Substitutions in a minibinder against Haloferula gluconokinase

The target is gluconokinase from Haloferula: MQSTPTDSKKVIVAGVSGSGKTTIGLELARMLDAEFLDGDDYHRPESVAKMAGGEALTDEDRAGWLTELGETMSNRHCPTVLACSALKKIYRDRLRELCDGLSFVLLTADTAEIRERMKERGKDDGHFMPPALLDSQLATLETGDDMIVVENVGPPEEVAARIFKLI

The starting binder has 88 residues: MKFNLSDKVWDDLADILYEIASKGLFKYKALGGAYTFRDLHDEVEAKFKARGEEYIANNPELTEDEKEAVREFFKYNLAMFMLDVGTQ

The predicted pose of the binder on its target:
Amino acid sequence: MQSTPTDSKKVIVAGVSGSGKTTIGLELARMLDAEFLDGDDYHRPESVAKMAGGEALTDEDRAGWLTELGETMSNRHCPTVLACSALKKIYRDRLRELCDGLSFVLLTADTAEIRERMKERGKDDGHFMPPALLDSQLATLETGDDMIVVENVGPPEEVAARIFKLI
Amino acid sequence: MKFNLSDKVWDDLADILYEIASKGLFKYKALGGAYTFRDLHDEVEAKFKARGEEYIANNPELTEDEKEAVREFFKYNLAMFMLDVGTQ
């Protein structure tokens, strides 16, 4: 017997920059009739300004950010999809402490395709992500059995459908 | 943020950005705490400014609006680069 109707689904779409978290997350949210949240919107403006000016986030800044994300997800009474890189297991563990029933979906994609996607996106929005940053994110990524792994190949609707079947 | 620049200028600026940011990031990761987040910001900022002005000087056909777009490109991408690094 299914105990969790779709209005209780809580899904994090994770992965490196350029893996498709936003595009696939939005399509998945459409399929689930879910609210879509972007984790980067939850950094405090002060923290954003500090980093842009060369001051690193403290451990307390990051813990506060994770707490706000987890509580935001936990307080939703509807299906919710959050796009958040969630590269380290300790971040995922913290979010699970704050919100029951989270599914973590890791989007993977061919590295060359990510680089091309980011270059094309840079021409549209002016934000160029250097390839070395992608390599750094991939090196930081801690994969494990705490995530459902889905390859981002094909049209976004088909990718989201594959995620839907697994969550 | 959109910048009103030709495809050639976009590609040239992207190449400059990638070269500088990649070297900075390599040092940041390789040197542990000896090369700080502040050091990364300050070095990349200085190099973006210097290479941006060099590019402008070497491309006199750029309009004044395009020259300003080059400067804004590097200012914006410095901020975005530091956010990308700092939120990992």

The site has two main patches. Binder helices 1 and 3 meet the target stretch from K123 to L133, which offers backbone hydrogen bonds and the nonpolar rings of F128 and P130. Binder helices 2 and 3 meet the target region from V48 to A56, including a turn at G53 and G54.

All structures and binding effects here are computed, not measured. Each step alters the best design so far, called the reference, and is compared with it.

Step 1, F37->Y + L83->Y, is superior by the score and becomes the reference. Binder Y37 keeps the phenylalanine's contacts with target M51, G54, E55 and A56. Binder Y83 still touches target V48 and M51, but also reaches H43 and hydrogen bonds to D40. Its longer, hydroxyl-tipped side chain may help, though neither substitution is tested alone.

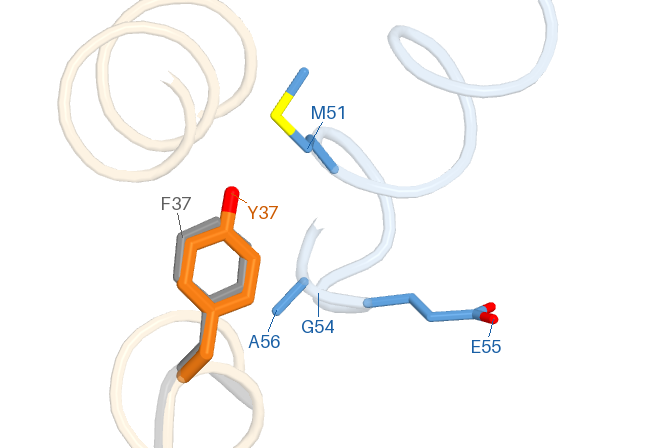
F37->Y is shown with the old side chain in gray, the new one in orange, and target M51, G54, E55 and A56 in blue. Throughout, dashed lines are the polar contacts of just the one model drawn; the text counts only contacts that most of the models share.

Step 2, D11->Y + Y76->K + N77->L + Y83->N, is far inferior by the score. No reliable pose emerges, so the new contacts are unknown. The replaced side chains supply a salt bridge to target K123, packing against G126 and H127, and hydrogen bonds to D40 and the backbone of G126 and F128. Disturbing both patches together may be too much.

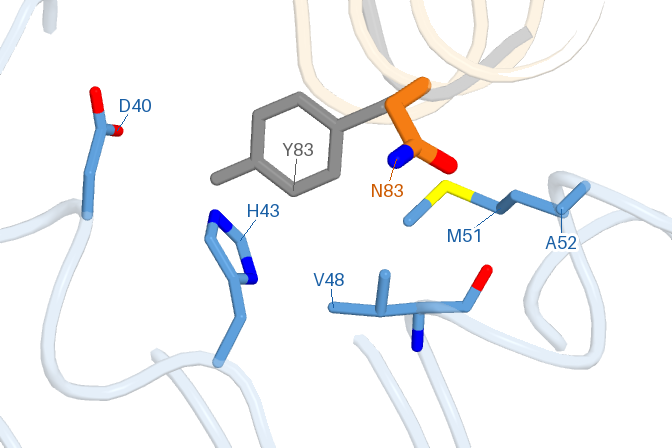
Y83->N is shown with target D40, H43, V48, M51 and A52.

Step 3 makes A14->Y + Y37->L + A79->Y + Y83->W, and the result is far inferior, again without a trustworthy pose. In the reference, binder A14 rests against target F128 and binder A79 grazes target A52. Replacing both methyl groups with rings while enlarging position 83 could crowd the interface.

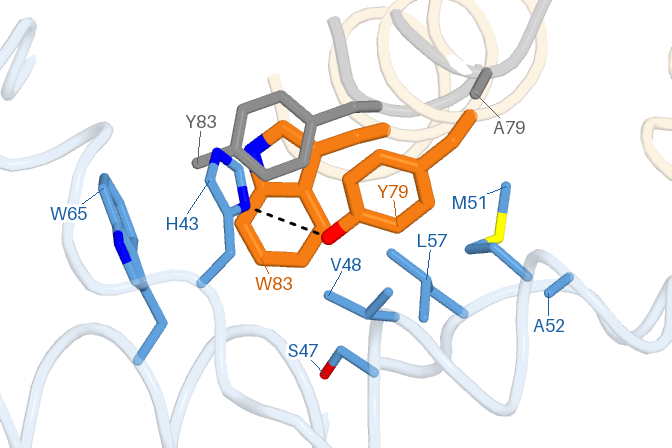
Y83->W + A79->Y appear near target H43, V48, M51 and A52.

With F3->M + S22->T + L25->F + Y83->E, step 4 is markedly inferior by the score. Binder E83 retains only target M51 and brings a negative charge toward acidic D40, a likely mismatch. Binder M3 loses target G126. Added packing around target A132 and S136, partly from binder T22 and F25, does not compensate.

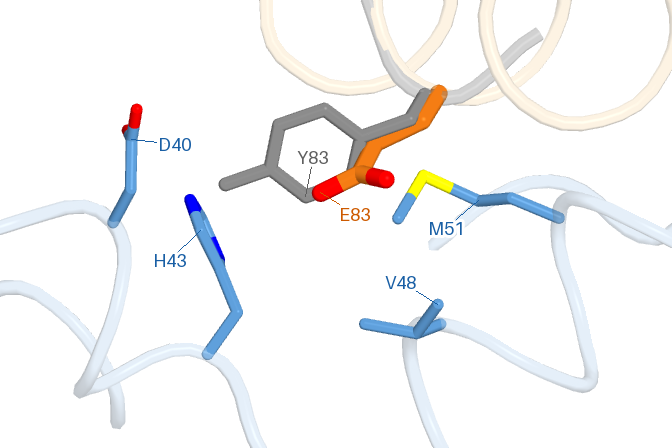
Y83->E is drawn beside target D40, H43, V48 and M51.

Step 5, the single substitution W10->L, is superior and is carried forward. In binder helix 1, tryptophan lies against target G126 and F128, whereas leucine touches only F128. That target ring gains packing from binder N77 and loses it from binder L17. A smaller nonpolar side chain may let the target loop settle more comfortably, although the contacts alone do not explain the gain.

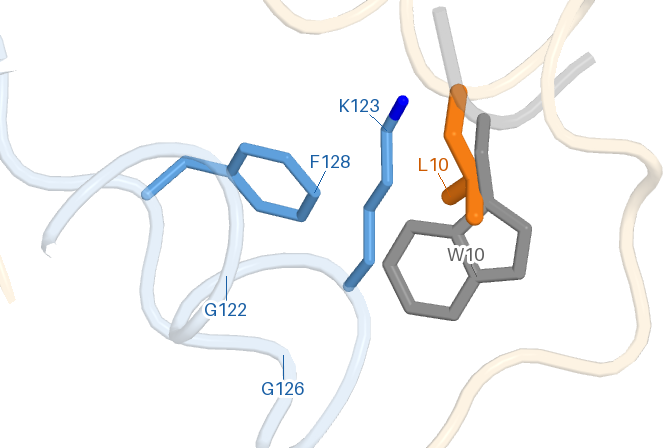
W10->L is shown with target G122, K123, G126 and F128.

In step 6, R38->Y proves far inferior by the score. In the reference, this helix 2 arginine hydrogen bonds to the backbone of target G53 and G54, while tyrosine merely brushes G54. Binder H41 also loses its bond to target A52, and binder Y37 leaves target M51. A rigid ring apparently follows this turn less well than a flexible donor, unsettling its neighbors too.

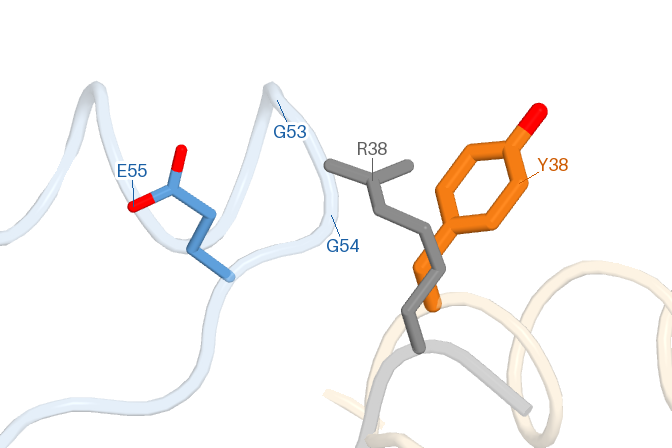
R38->Y appears beside target G53, G54 and E55.

Step 7, Y37->F + G86->K, is inferior by a wide margin. Binder F37 loses target G54. The lysine keeps the backbone bond to target R62 and adds packing on M51 and L57, but binder T87 loses M51 and binder Y83 loses its bond to target D40. A long side chain in place of glycine may displace its neighbors.

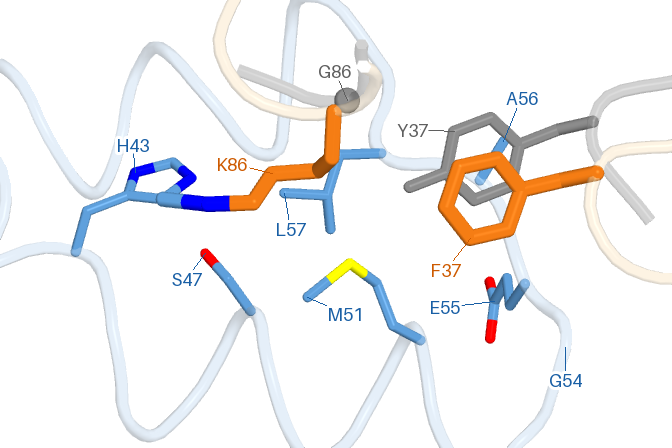
Y37->F + G86->K are drawn with target M51, G54, E55, A56 and L57.

Step 8, Y37->F + H41->R, is about level with the reference, which stays. Both positions keep their contacts, with arginine taking over the hydrogen bond to the backbone of target A52. This suggests that the binder Y37 hydroxyl matters little, and that the lysine is the likelier problem in step 7.

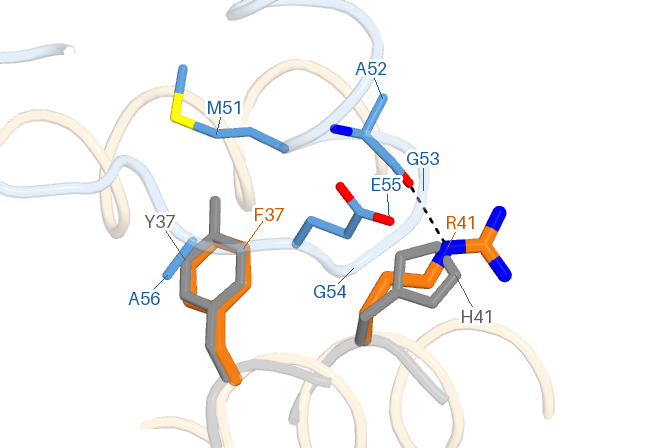
Y37->F + H41->R are shown along target M51 through A56.

For step 9, D11->H + S22->L + M80->L + V85->A gives a far inferior design. Binder H11 loses the salt bridge to target K123, and binder A85 loses a faint contact with target L133. The leucines at 22 and 80 touch target A132 and H127, respectively. The missing charge pair is a plausible cause, but it is not isolated.

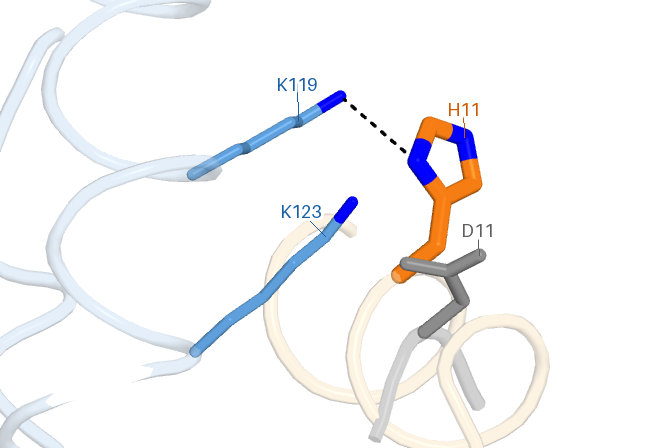
D11->H appears with target K119 and K123.

Step 10, M1->P + K23->E + K67->R + V85->L, is superior by the score, and all four substitutions enter the reference. Proline gives up backbone bonds to target D125 and G126, but binder K2 now lies against both and pairs its backbone with that of target D124. Binder L85 reaches target L133 more fully than valine does. Binder E23 and R67 have no steady target contact, so any contribution from them is unexplained.

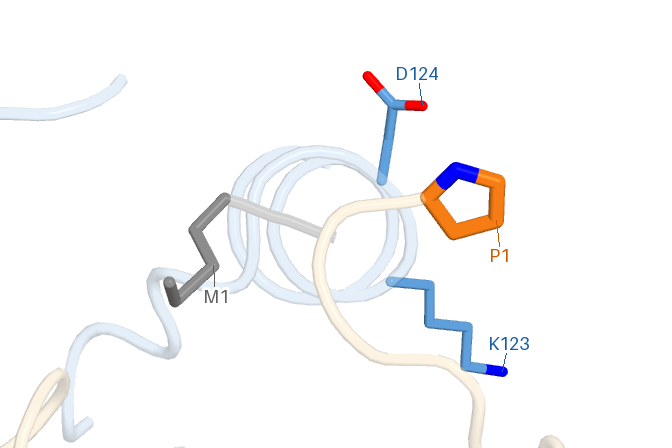
M1->P is shown near target K123 and D124, with the old binder laid onto the new pose.

Step 11, A79->W + M80->N + D84->H + Q88->V, is far inferior. Binder H84 touches target H127 without the aspartate's hydrogen bond, and binder V88 cannot make the glutamine's bonds to target S136 and T140. Binder N80 stays against H127, while the tryptophan takes up target V48 as binder Y83 loses it. Here packing seems a poor exchange for polar contacts.

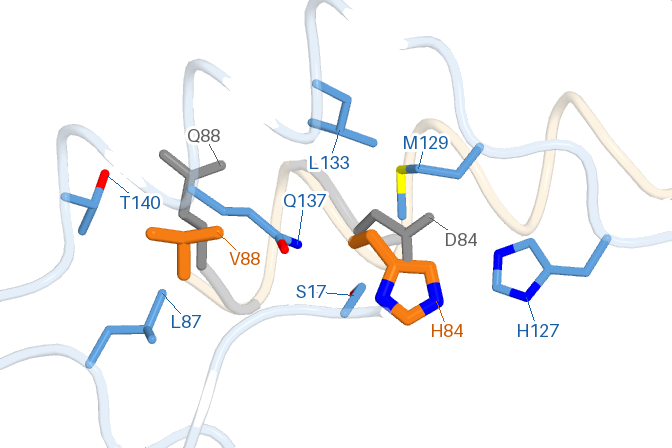
Q88->V + D84->H are drawn with target H127, M129, L133, Q137 and T140.

In step 12, D7->Q + A14->S + Y18->F + M82->I is inferior by the score. Binder Q7, F18 and I82 gain packing on target K123, M129 and M51, respectively. However, the binder D11 salt bridge disappears, and binder S14 places a polar group against target F128. Either could outweigh the added packing.

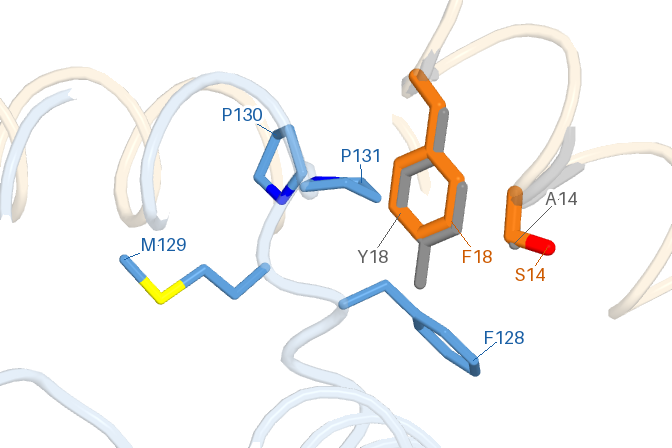
Y18->F + A14->S appear beside target F128, M129, P130 and P131.

Step 13 combines D7->A + L10->N + H41->Y + A79->L and is greatly inferior. Binder Y41 preserves the backbone bond to target A52, which binder L79 also contacts. At the other patch, polar N10 hardly reaches target F128, and binder K2 detaches from target D124 through G126. The damage probably lies along that stretch.

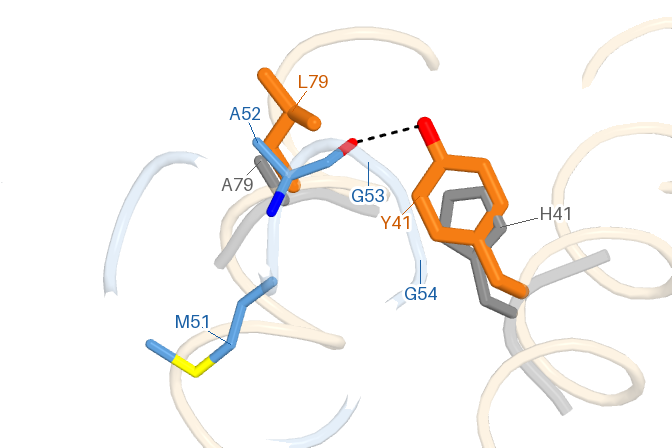
H41->Y + A79->L are shown with target M51, A52, G53 and G54.

Step 14, Y83->V + Q88->D, roughly ties with the reference and is not kept. Valine loses target D40 and H43 but covers V48, M51 and A52. Aspartate trades the glutamine's hydrogen bonds for one to target Q137, while binder K29 bonds to target S136. The bond to D40 thus appears dispensable, at least in this combination.

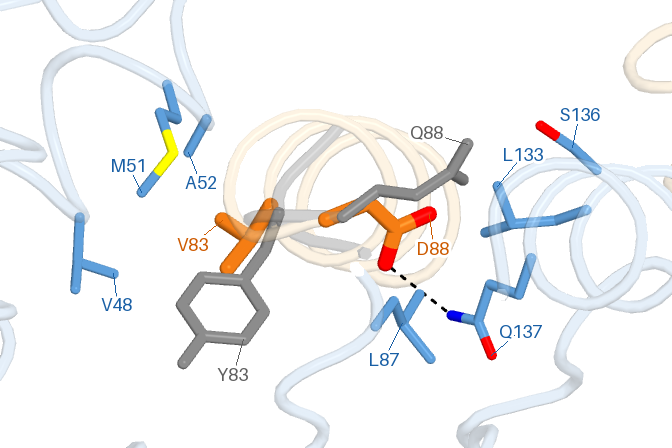
Q88->D + Y83->V are drawn with target V48, M51, A52, S136 and Q137.

At step 15, K2->R + A14->G + L25->Y + L85->A comes out inferior. Binder R2 and Y25 add hydrogen bonds to target D125 and S136, but binder Q88 loses its bonds to target Y91 and S136. The smaller G14 and A85 scarcely reach target F128 and L133. Thinner nonpolar packing may be responsible, and glycine also tends to destabilize a helix.

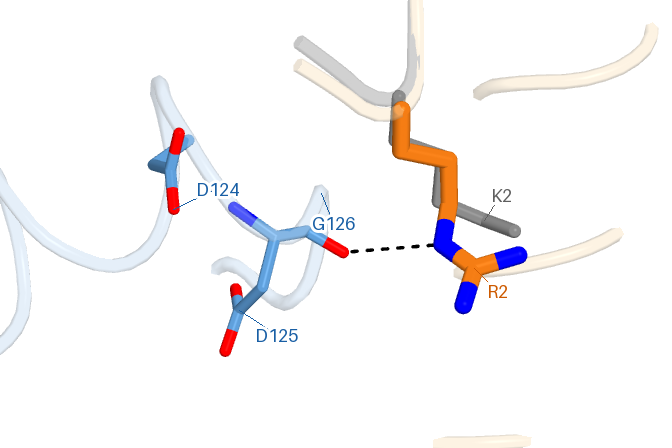
K2->R appears with target D124, D125 and G126.

Step 16, K29->R + Q88->L, leaves the score essentially unchanged, so the reference stands. Leucine loses the glutamine's side-chain hydrogen bonds but still lies against target S136 and Q137, and its backbone bonds to R62 and Y91. Binder R29 bonds to S136, perhaps offsetting the loss.

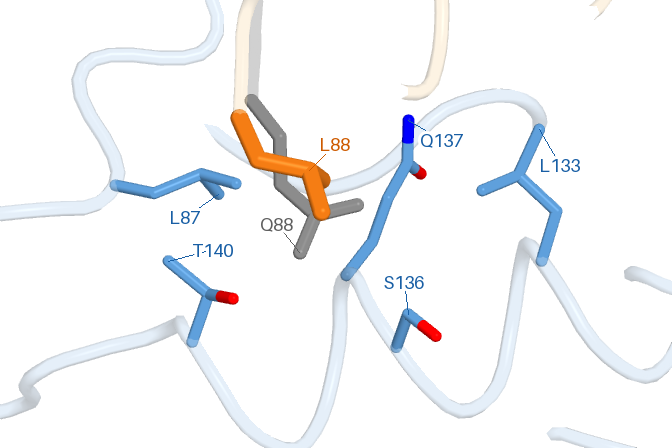
Q88->L is shown with target L87, L133, S136, Q137 and T140.

Step 17, Y37->L + D84->Y, is inferior by the score. Leucine covers less than the ring, losing target M51 and E55, and binder H41 loses its bond to target A52. Binder Y84 lies against target H127 and M129 but lacks the hydrogen bond to H127. Both patches may suffer.

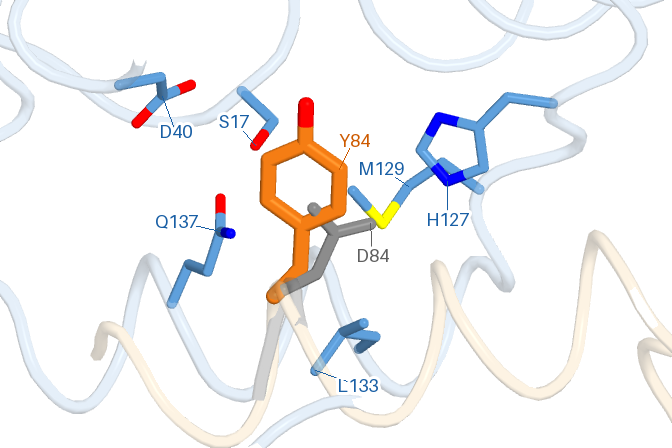
D84->Y is drawn near target H127, M129, L133 and Q137.

In step 18, N77->D alone is inferior. This helix 3 asparagine bonds to the backbone of both target G126 and F128, whereas aspartate keeps only the F128 bond. An amide can donate and accept hydrogen bonds while a carboxylate only accepts, which likely explains the loss. Binder K2 also lets go of target D124 through G126.

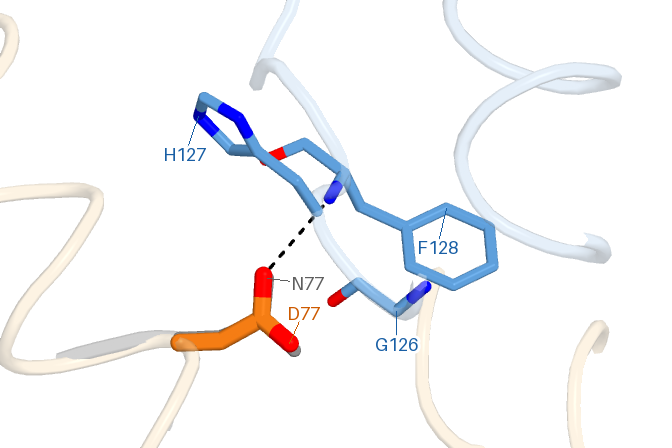
N77->D appears beside target G126, H127 and F128.

The best design is the reference from step 10, carrying M1->P + W10->L + K23->E + F37->Y + K67->R + L83->Y + V85->L. It is far superior to the start by the score, and its interface is predicted with confidence.

Its sequence is: PKFNLSDKVLDDLADILYEIASEGLFKYKALGGAYTYRDLHDEVEAKFKARGEEYIANNPELTEDEREAVREFFKYNLAMFMYDLGTQ

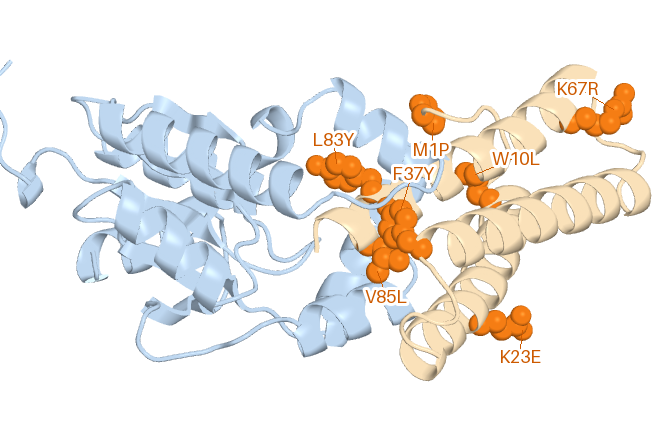
The final complex is shown with the target in pale blue, the binder in pale orange, and side chains that differ from the start as orange spheres.

Along target F128, P130 and L133, the predictions favor closely fitted nonpolar side chains: leucine at binder position 10 and, on evidence from combined substitutions, alanine at 14 and leucine at 85. Around them they favor an amide at 77 for the target backbone, and acids at 11 and 84 for target K123 and H127.

At the target's glycine turn, the predictions favor an aromatic ring at binder position 37, arginine at 38 and a hydrogen bond donor at 41. Position 83 seems to need packing on target V48 and M51, supplied by tyrosine or, in one combination, valine. Position 88 is more permissive.

The predictions disfavor tyrosine at binder position 38 and aspartate at 77. Less directly, they argue against polar residues at 10, an acid at 83, and bulk at 79 or 86. Added contacts seldom improve predicted binding when they disrupt those already in place.